# Tuning a minibinder against a Roseomonas TonB C-terminal domain

The binder covered an exposed β-strand of the target, the face of a neighboring helix and the loops around them. The target was a TonB C-terminal domain-containing protein from Roseomonas, possibly just one domain of it, and the binder was an 81-residue miniprotein.

Target sequence: MRRHALALLALLPFLPPAARAQDVPRDPSAQLIDTLIHHIAPCRGDVPVPPDAVLEFEVQVDAAGRVLAVRPAYRRPPMRQELRPLYEDLRRALFDPRCGPLPLSRPQILLLNRSILVFYGSALRRS

Starting binder: LIIFRIDGDNIYIVFIELDDDYLRIRVYEYNRKTGEEKYVESEVFDKKNLTEKDKEIIKKILRKYGPDDENALEFIKELLQ

Folding the sequences together gives this model.
């Protein structure tokens, strides 16, 4: 096996199957994304989501989960103009005091502050 | 550096870690419907001796689980500077 199993740990005879997990107690940190989506939903407007939307951005929060900054993470090409209204609506929702602070644990805050979020339109459409 | 790719019910989490000698990429998958999270794959590369095969592997991983290919390649270039 493989790189999947062995790359996880370095070299030790005590290779747990999640040797890579010791590097980061993940956490499941994906749960923070559901929390974020759910928590800002009431503040989002009715902005259309293009069918091929891919938004890439960073969110910085303080220790209480209050949003300090939201920045596009695009490099090349820059954000398409048709995505701008959707991005600005999400950014506004993230800064809206009615939807803050984000109810995240400290480990989730630390991970979010190190992360790039890549949202496909399928994850942003409101039902 | 961590990249969350959120697409429908699946979230991929890509950890990209650098030290002096190595570039490590780890991928986990989280399913929003079931709440399950699982390990997907990982790779370790010699940062100072990246081969063309290594670069192709990195591109394949990022294409499957990471950001847009064009942004991912540019991002990796910046990361390795």
């Amino acid at each position: 096996m493989r790189r999947h199993a062995l790359a996880l740990l370095a070299l030790l005879p005590f290779l747990p199957p999640a040797a890579r997990a010791q590097d980061v107690p993940r956490d499941p940190s994906a749960q923070l994304i559901d929390t974020l989506i759910h928590h800002i939903a009431p503040c989002r407007g009715d902005v259309p989501v293009p069918p091929d939307a891919v938004l890439e951005f960073e969110v910085q929060v303080d220790a209480a989960g209050r949003v300090l900054a939201v920045r596009p993470a695009y490099r090349r090409p820059p954000m398409r103009q048709e995505l701008r209204p959707l991005y600005e609506d999400l950014r506004r929702a993230l800064f809206d005091p009615r939807c803050g602070p984000l109810p995240l644990s400290r480990p989730q805050i630390l991970l979010l502050n190190r992360s790039i979020l890549v949202f496909y339109g399928s994850a942003l459409r409101r039902s | 550096l961590i990249i969350f790719r959120i697409d429908g019910d699946n979230i991929y989490i890509v950890f990209i870690e650098l030290d002096d000698d190595y570039l490590r990429i780890r991928v986990y998958e989280y399913n929003r419907k079931t709440g399950e999270e699982k390990y997907v794959e990982s790779e370790v590369f010699d940062k100072k001796n990246l081969t063309e095969k290594d670069k192709e592997i990195i591109k394949k991983i990022l294409r499957k689980y990471g950001p847009d290919d064009e942004n991912a390649l540019e991002f990796i270039k910046e990361l390795l500077q």

Every structure and outcome here was computed, and none was checked by experiment.

In the starting model, the binder's first strand paired with target residues R114 to Y120, while its sheet lay against target A30 and I33. Each trial mutated the template, meaning the best design up to that point. Mutated positions always belong to the binder.

## Trial 1: R32→W

Binder loop residue R32 formed a salt bridge with target D34. Here's what R32→W did to this binder: it lowered predicted affinity, so the template stayed.

The tryptophan only grazed D34, and the binder shifted, losing its I13 contact with target A30 and its Y30 contact with target Q31. A neutral ring probably could not replace the charge pair.

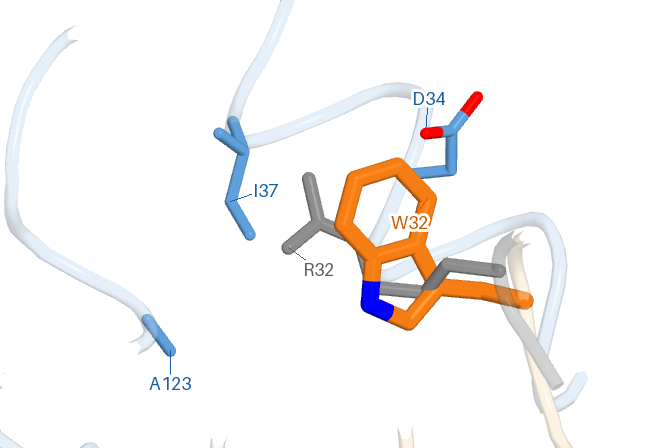
R32→W beside target D34, I37 and A123, with the old side chain gray, the new one orange and target residues blue. In every panel, a dashed line is a polar contact in that particular model; the description keeps to bonds found in a majority of the models.

## Trial 2: I2→V/E17→D

I2, in the first strand, rested against target L111, R114 and S115, while E17, in the second, had no steady partner. Owing to I2→V/E17→D, the modelled complex strengthened, and this became the template.

V2 kept the same packing and the backbone hydrogen bonds to target R114 and I116, and D17 still had no lasting contact. The contacts did not explain the gain, and neither mutation was tested alone.

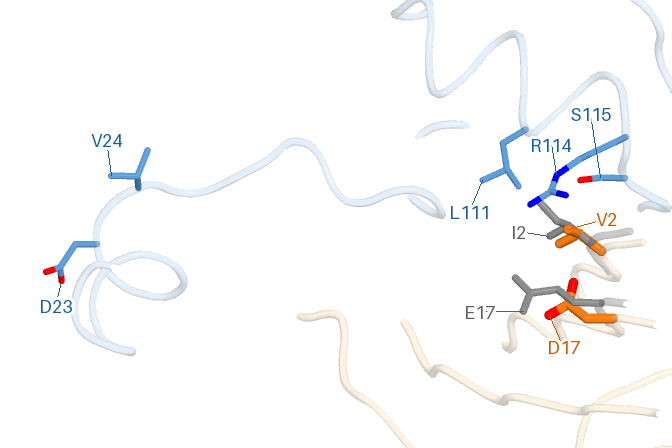
I2→V/E17→D with target D23, V24, L111, R114 and S115.

## Trial 3: R5→G/R32→I

First-strand R5 lay against target Y120, and R32 paired with target D34. R5→G/R32→I was likely a major setback for binding and was dropped.

No reliable bound arrangement emerged. Glycine tends to destabilize strands and isoleucine cannot form a salt bridge, so either could have been responsible.

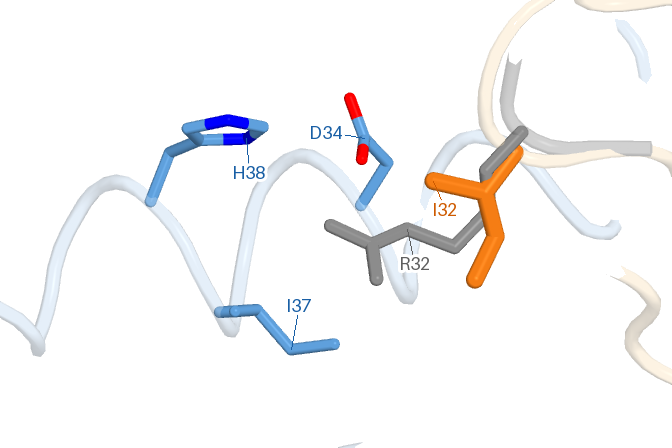
R32→I laid onto the template's pose, near target D34, I37 and H38.

## Trial 4: R5→N/E37→N

R5 touched target Y120, and fourth-strand E37 hydrogen-bonded to target S29, including its backbone. Here's what this pair did: it reduced predicted affinity, and neither mutation was kept.

N5 still reached Y120, but N37 had no steady partner. The lost S29 bonds were a plausible cause, although asparagine's poor fit in strands may also have mattered.

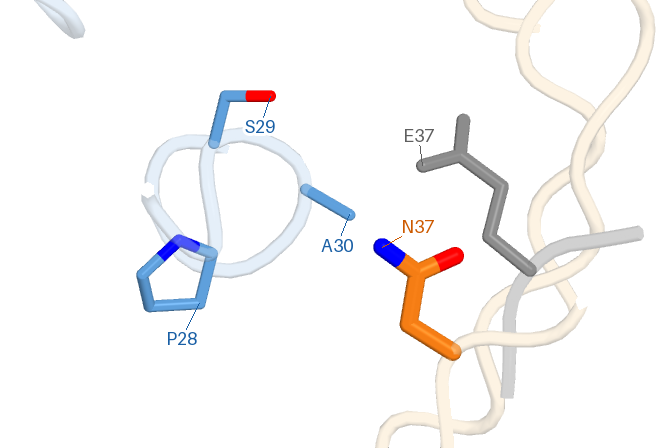
E37→N beside target P28, S29 and A30.

## Trial 5: F4→S/R5→H

F4 sat among target A30, L32, I33, L111, S115 and L117, and its neighbor R5 leaned on target Y120. With F4→S/R5→H, the predicted complex weakened severely, and the template stood.

The binder could not be placed with confidence. A small, polar serine would leave that largely hydrophobic pocket unfilled, which seemed the likelier problem, though the histidine could not be excluded.

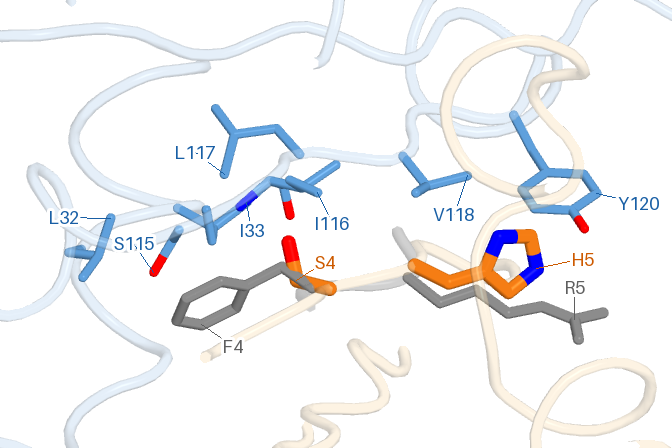
F4→S/R5→H laid onto the template's pose, with target L32, I33, S115 to V118 and Y120.

## Trial 6: I11→V/D69→N

Second-strand I11 touched target A30 and I33. Loop residue D69 formed a salt bridge with target R76 but also sat near the negatively charged target E56. I11→V/D69→N was likely an improvement in binding, and both mutations were carried forward.

V11 lost steady contact, while N69 hydrogen-bonded to E56 and met target P77. Binder Y30 also gained a hydrogen bond to target D34. Turning repulsion into a hydrogen bond may have outweighed the lost salt bridge, but the valine's share was unknown.

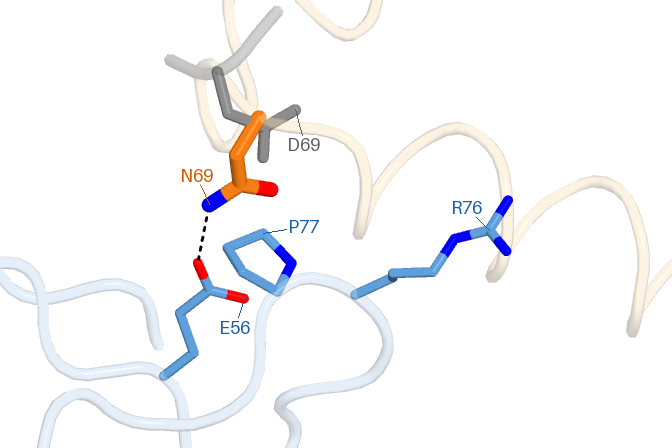
D69→N with target E56, R76 and P77.

## Trial 7: R32→E/E70→L

R32 still paired with target D34, while E70, in the second helix, only brushed target R76. Here's what these mutations did to the binder: they cut predicted affinity sharply, and both were discarded.

No convincing docked structure resulted. Glutamate would put a negative charge beside D34, a repulsion that fitted the earlier losses on replacing R32, although L70 may have contributed.

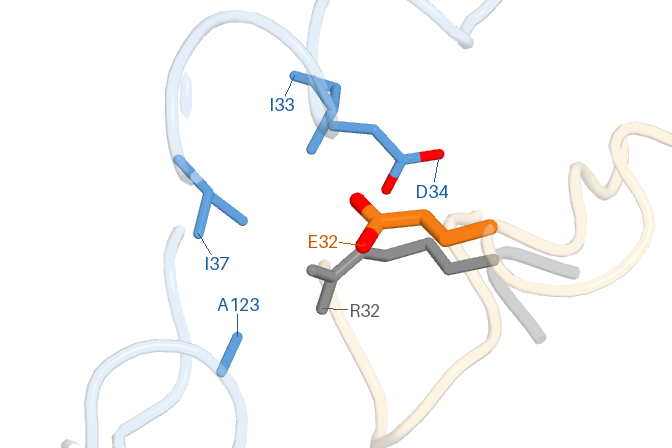
R32→E laid onto the template's pose, near target I33, D34, I37 and A123.

## Trial 8: F15→Y

Second-strand F15 packed against target D27 and L111. After F15→Y, the modelled complex held about as well as before, so the template kept phenylalanine.

Y15 made only glancing contact with L111, and small gains and losses appeared elsewhere. The site apparently tolerated the added hydroxyl without benefiting from it.

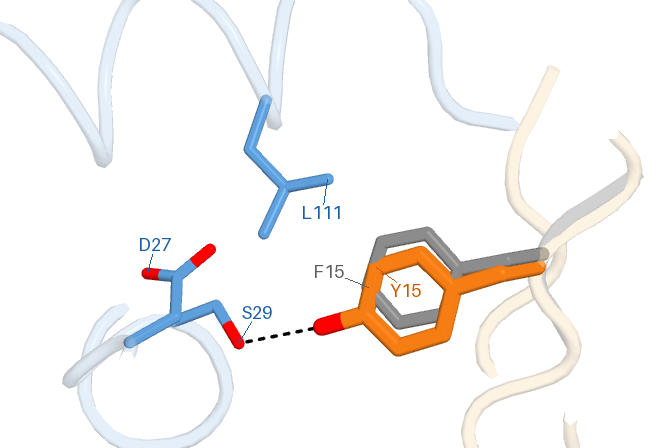
F15→Y beside target D27, S29 and L111.

## Trial 9: I3→L/D7→M

In the first strand, I3 lightly touched target I116 and V118, while D7 lay against target Y120 and hydrogen-bonded to target S122. I3→L/D7→M was likely a large setback for binding and was not kept.

The binding position became uncertain. Methionine would give up aspartate's hydrogen bonding, and leucine favors strands less than isoleucine does, so both may have loosened the pairing.

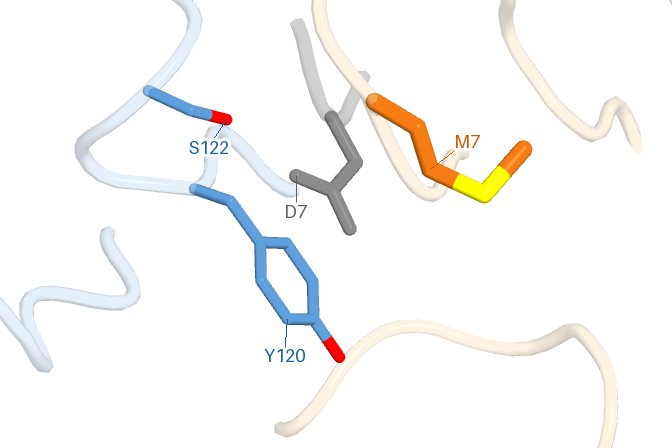
D7→M laid onto the template's pose, beside target Y120 and S122.

## Trial 10: F4→L/D68→N

F4 filled the pocket between the target's helix and strand, and loop residue D68 barely reached target Y120. Here's what F4→L/D68→N did: it lowered predicted affinity steeply, leaving the template in place.

L4 kept the backbone pairing and touched target S115 and L117, but lost target A30, L32, I33 and L111. N68 picked up target V54 and E56. Together with the serine variant, this suggested that the pocket needed phenylalanine's bulk, though both trials included a second mutation.

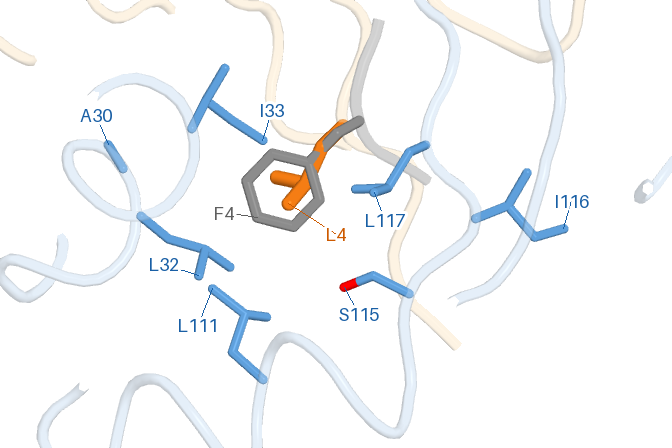
F4→L among target A30, L32, I33, L111, S115, I116 and L117.

## Trial 11: I3→V/F15→R

I3 skimmed target I116 and V118, and F15 rested on target D27 and L111. Owing to I3→V/F15→R, the computed complex weakened, and the pair was set aside.

V3 behaved much like isoleucine. R15 formed a salt bridge with D27 but left L111 and came close to positively charged target R114, while binder V2 lost some packing. Repulsion and lost hydrophobic contact may have cost more than the bridge returned.

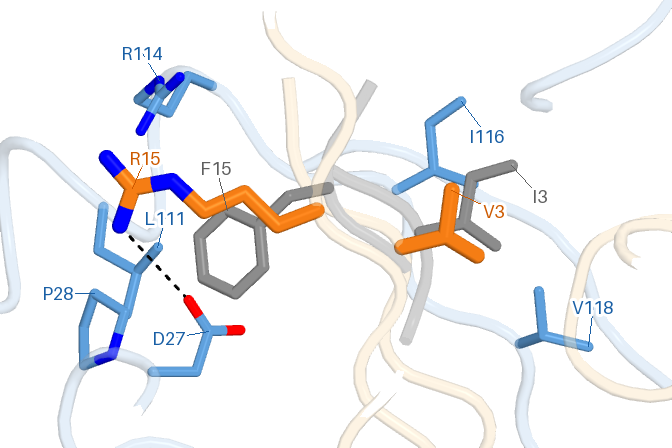
I3→V/F15→R with target D27, P28, L111, R114, I116 and V118.

## Trial 12: R5→E/F15→W

R5 lay on target Y120, and F15 on target D27 and L111. R5→E/F15→W was likely a serious setback for binding, so the template was unchanged.

There was no trustworthy complex to inspect. Tryptophan may have been too large for a site that accepted tyrosine, or the charge reversal at position 5 may have been to blame.

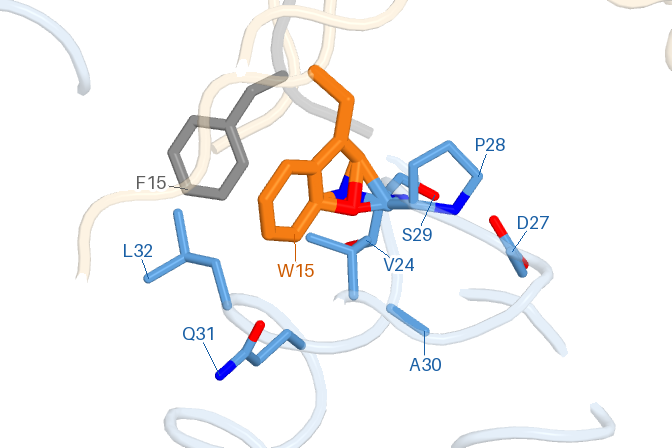
F15→W with target V24 and D27 to L32.

## Trial 13: V2→Y/I16→Q

V2 nestled against target L111, R114 and S115, while second-strand I16 hardly touched target R114. Here's what this combination did: it greatly reduced predicted affinity, and it was rejected.

The model gave no dependable placement. Tyrosine may have crowded a spot that accommodated valine and isoleucine, or glutamine may have disturbed the binder's own packing.

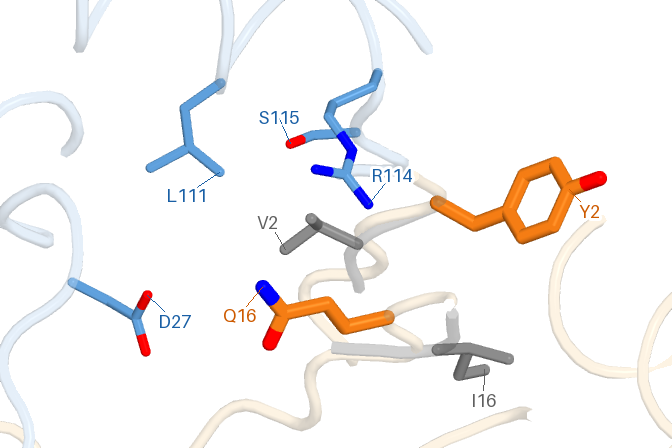
V2→Y/I16→Q laid onto the template's pose, near target D27, L111, R114 and S115.

## Trial 14: Y39→K/E70→P

Fourth-strand Y39 packed against target P25, and E70 grazed target R76. With Y39→K/E70→P, the predicted complex weakened, and neither mutation was retained.

K39 only brushed target D23, P70 had no steady partner, and binder V2 lost its backbone bond to target R114. Removing a ring from against P25 could explain the decline, as could putting proline in a helix.

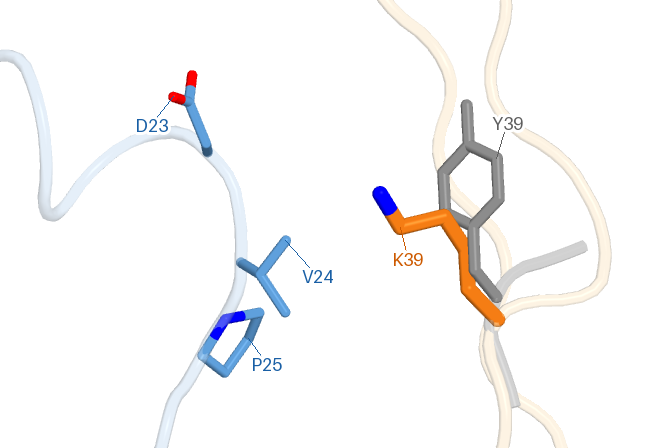
Y39→K near target D23, V24 and P25.

## Trial 15: A72→L

A72, in the second helix, had no steady contact with the target. A72→L was likely an improvement in binding, and it became the new template.

L72 reached target Y74, and binder D68 gained packing and a backbone hydrogen bond with target Y120, although a few other contacts faded. The longer hydrophobic side chain probably helped seat the helix against the tyrosine ring. This time the gain belonged to a single mutation.

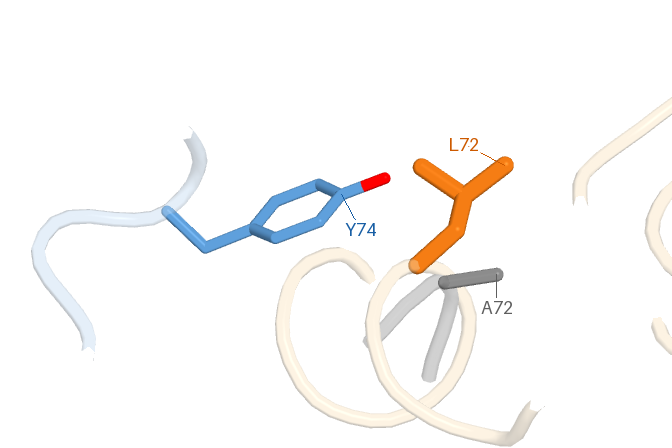
A72→L beside target Y74.

## Trial 16: Y30→A/E37→L

Third-strand Y30 touched target A30 and Q31 and hydrogen-bonded to target D34. E37 by then only skimmed target P28, S29 and A30. Here's what Y30→A/E37→L did: it lowered predicted affinity, so the template stayed.

The alanine kept only target A30, while L37 touched target D27 and formed a backbone bond with target P25. The binder shifted, and its F4 and I13 lost target A30. Removing the tyrosine may have loosened the hold on the target helix, though the leucine's effect was not separated.

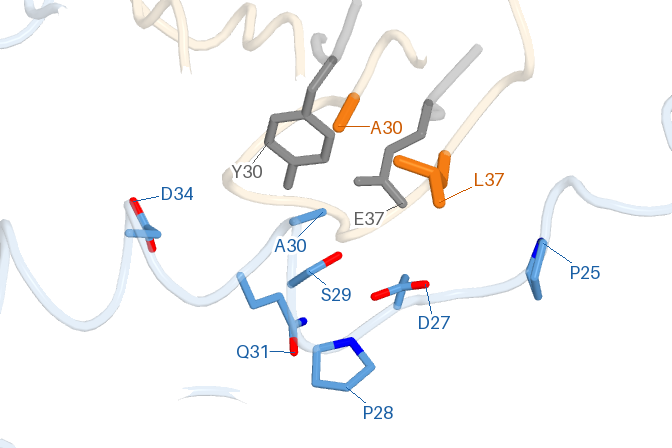
Y30→A/E37→L with target P25, D27 to Q31 and D34.

## What this target wants from a binder

The best design came from trial 15 and carried I2→V/I11→V/E17→D/D69→N/A72→L. Its interface was modelled with confidence, and its predicted binding was far better than the starting binder's.

Final binder: LVIFRIDGDNVYIVFIDLDDDYLRIRVYEYNRKTGEEKYVESEVFDKKNLTEKDKEIIKKILRKYGPDNENLLEFIKELLQ

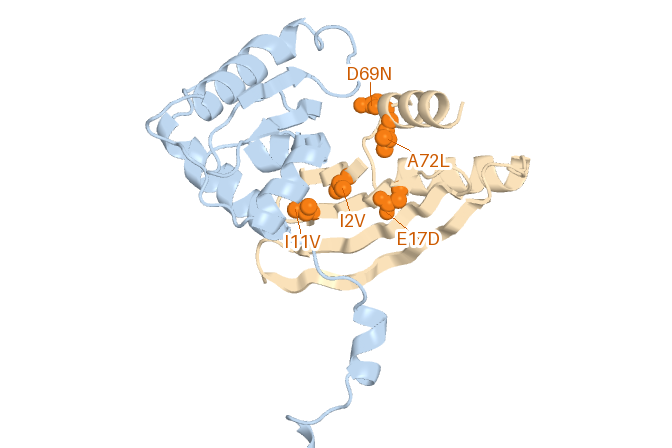
The final complex, with the target pale blue, the binder pale orange and side chains that differ from the start as orange spheres.

The predictions favored a binder strand paired with target R114 to Y120 through the backbones of positions 2, 4 and 6. Along it, they favored a compact branched residue at 2, phenylalanine at 4 to fill the hydrophobic pocket, arginine at 5 against target Y120, and aspartate at 7 for target S122.

Around that strand, the preferred design had binder Y30 and R32 engaging target D34, phenylalanine (or, about equally, tyrosine) at 15 near target L111, neutral N69 beside target E56, and leucine at 72 against target Y74. Binder D17 also formed a salt bridge with target R114 in the final model.

The predictions argued against shrinking binder position 4, enlarging position 2 to an aromatic, removing the positive charge at 32, or placing like charges near target D34, E56 or R114. Most of those warnings came from paired mutations, so they were less certain than the single-mutation results at positions 32 and 72.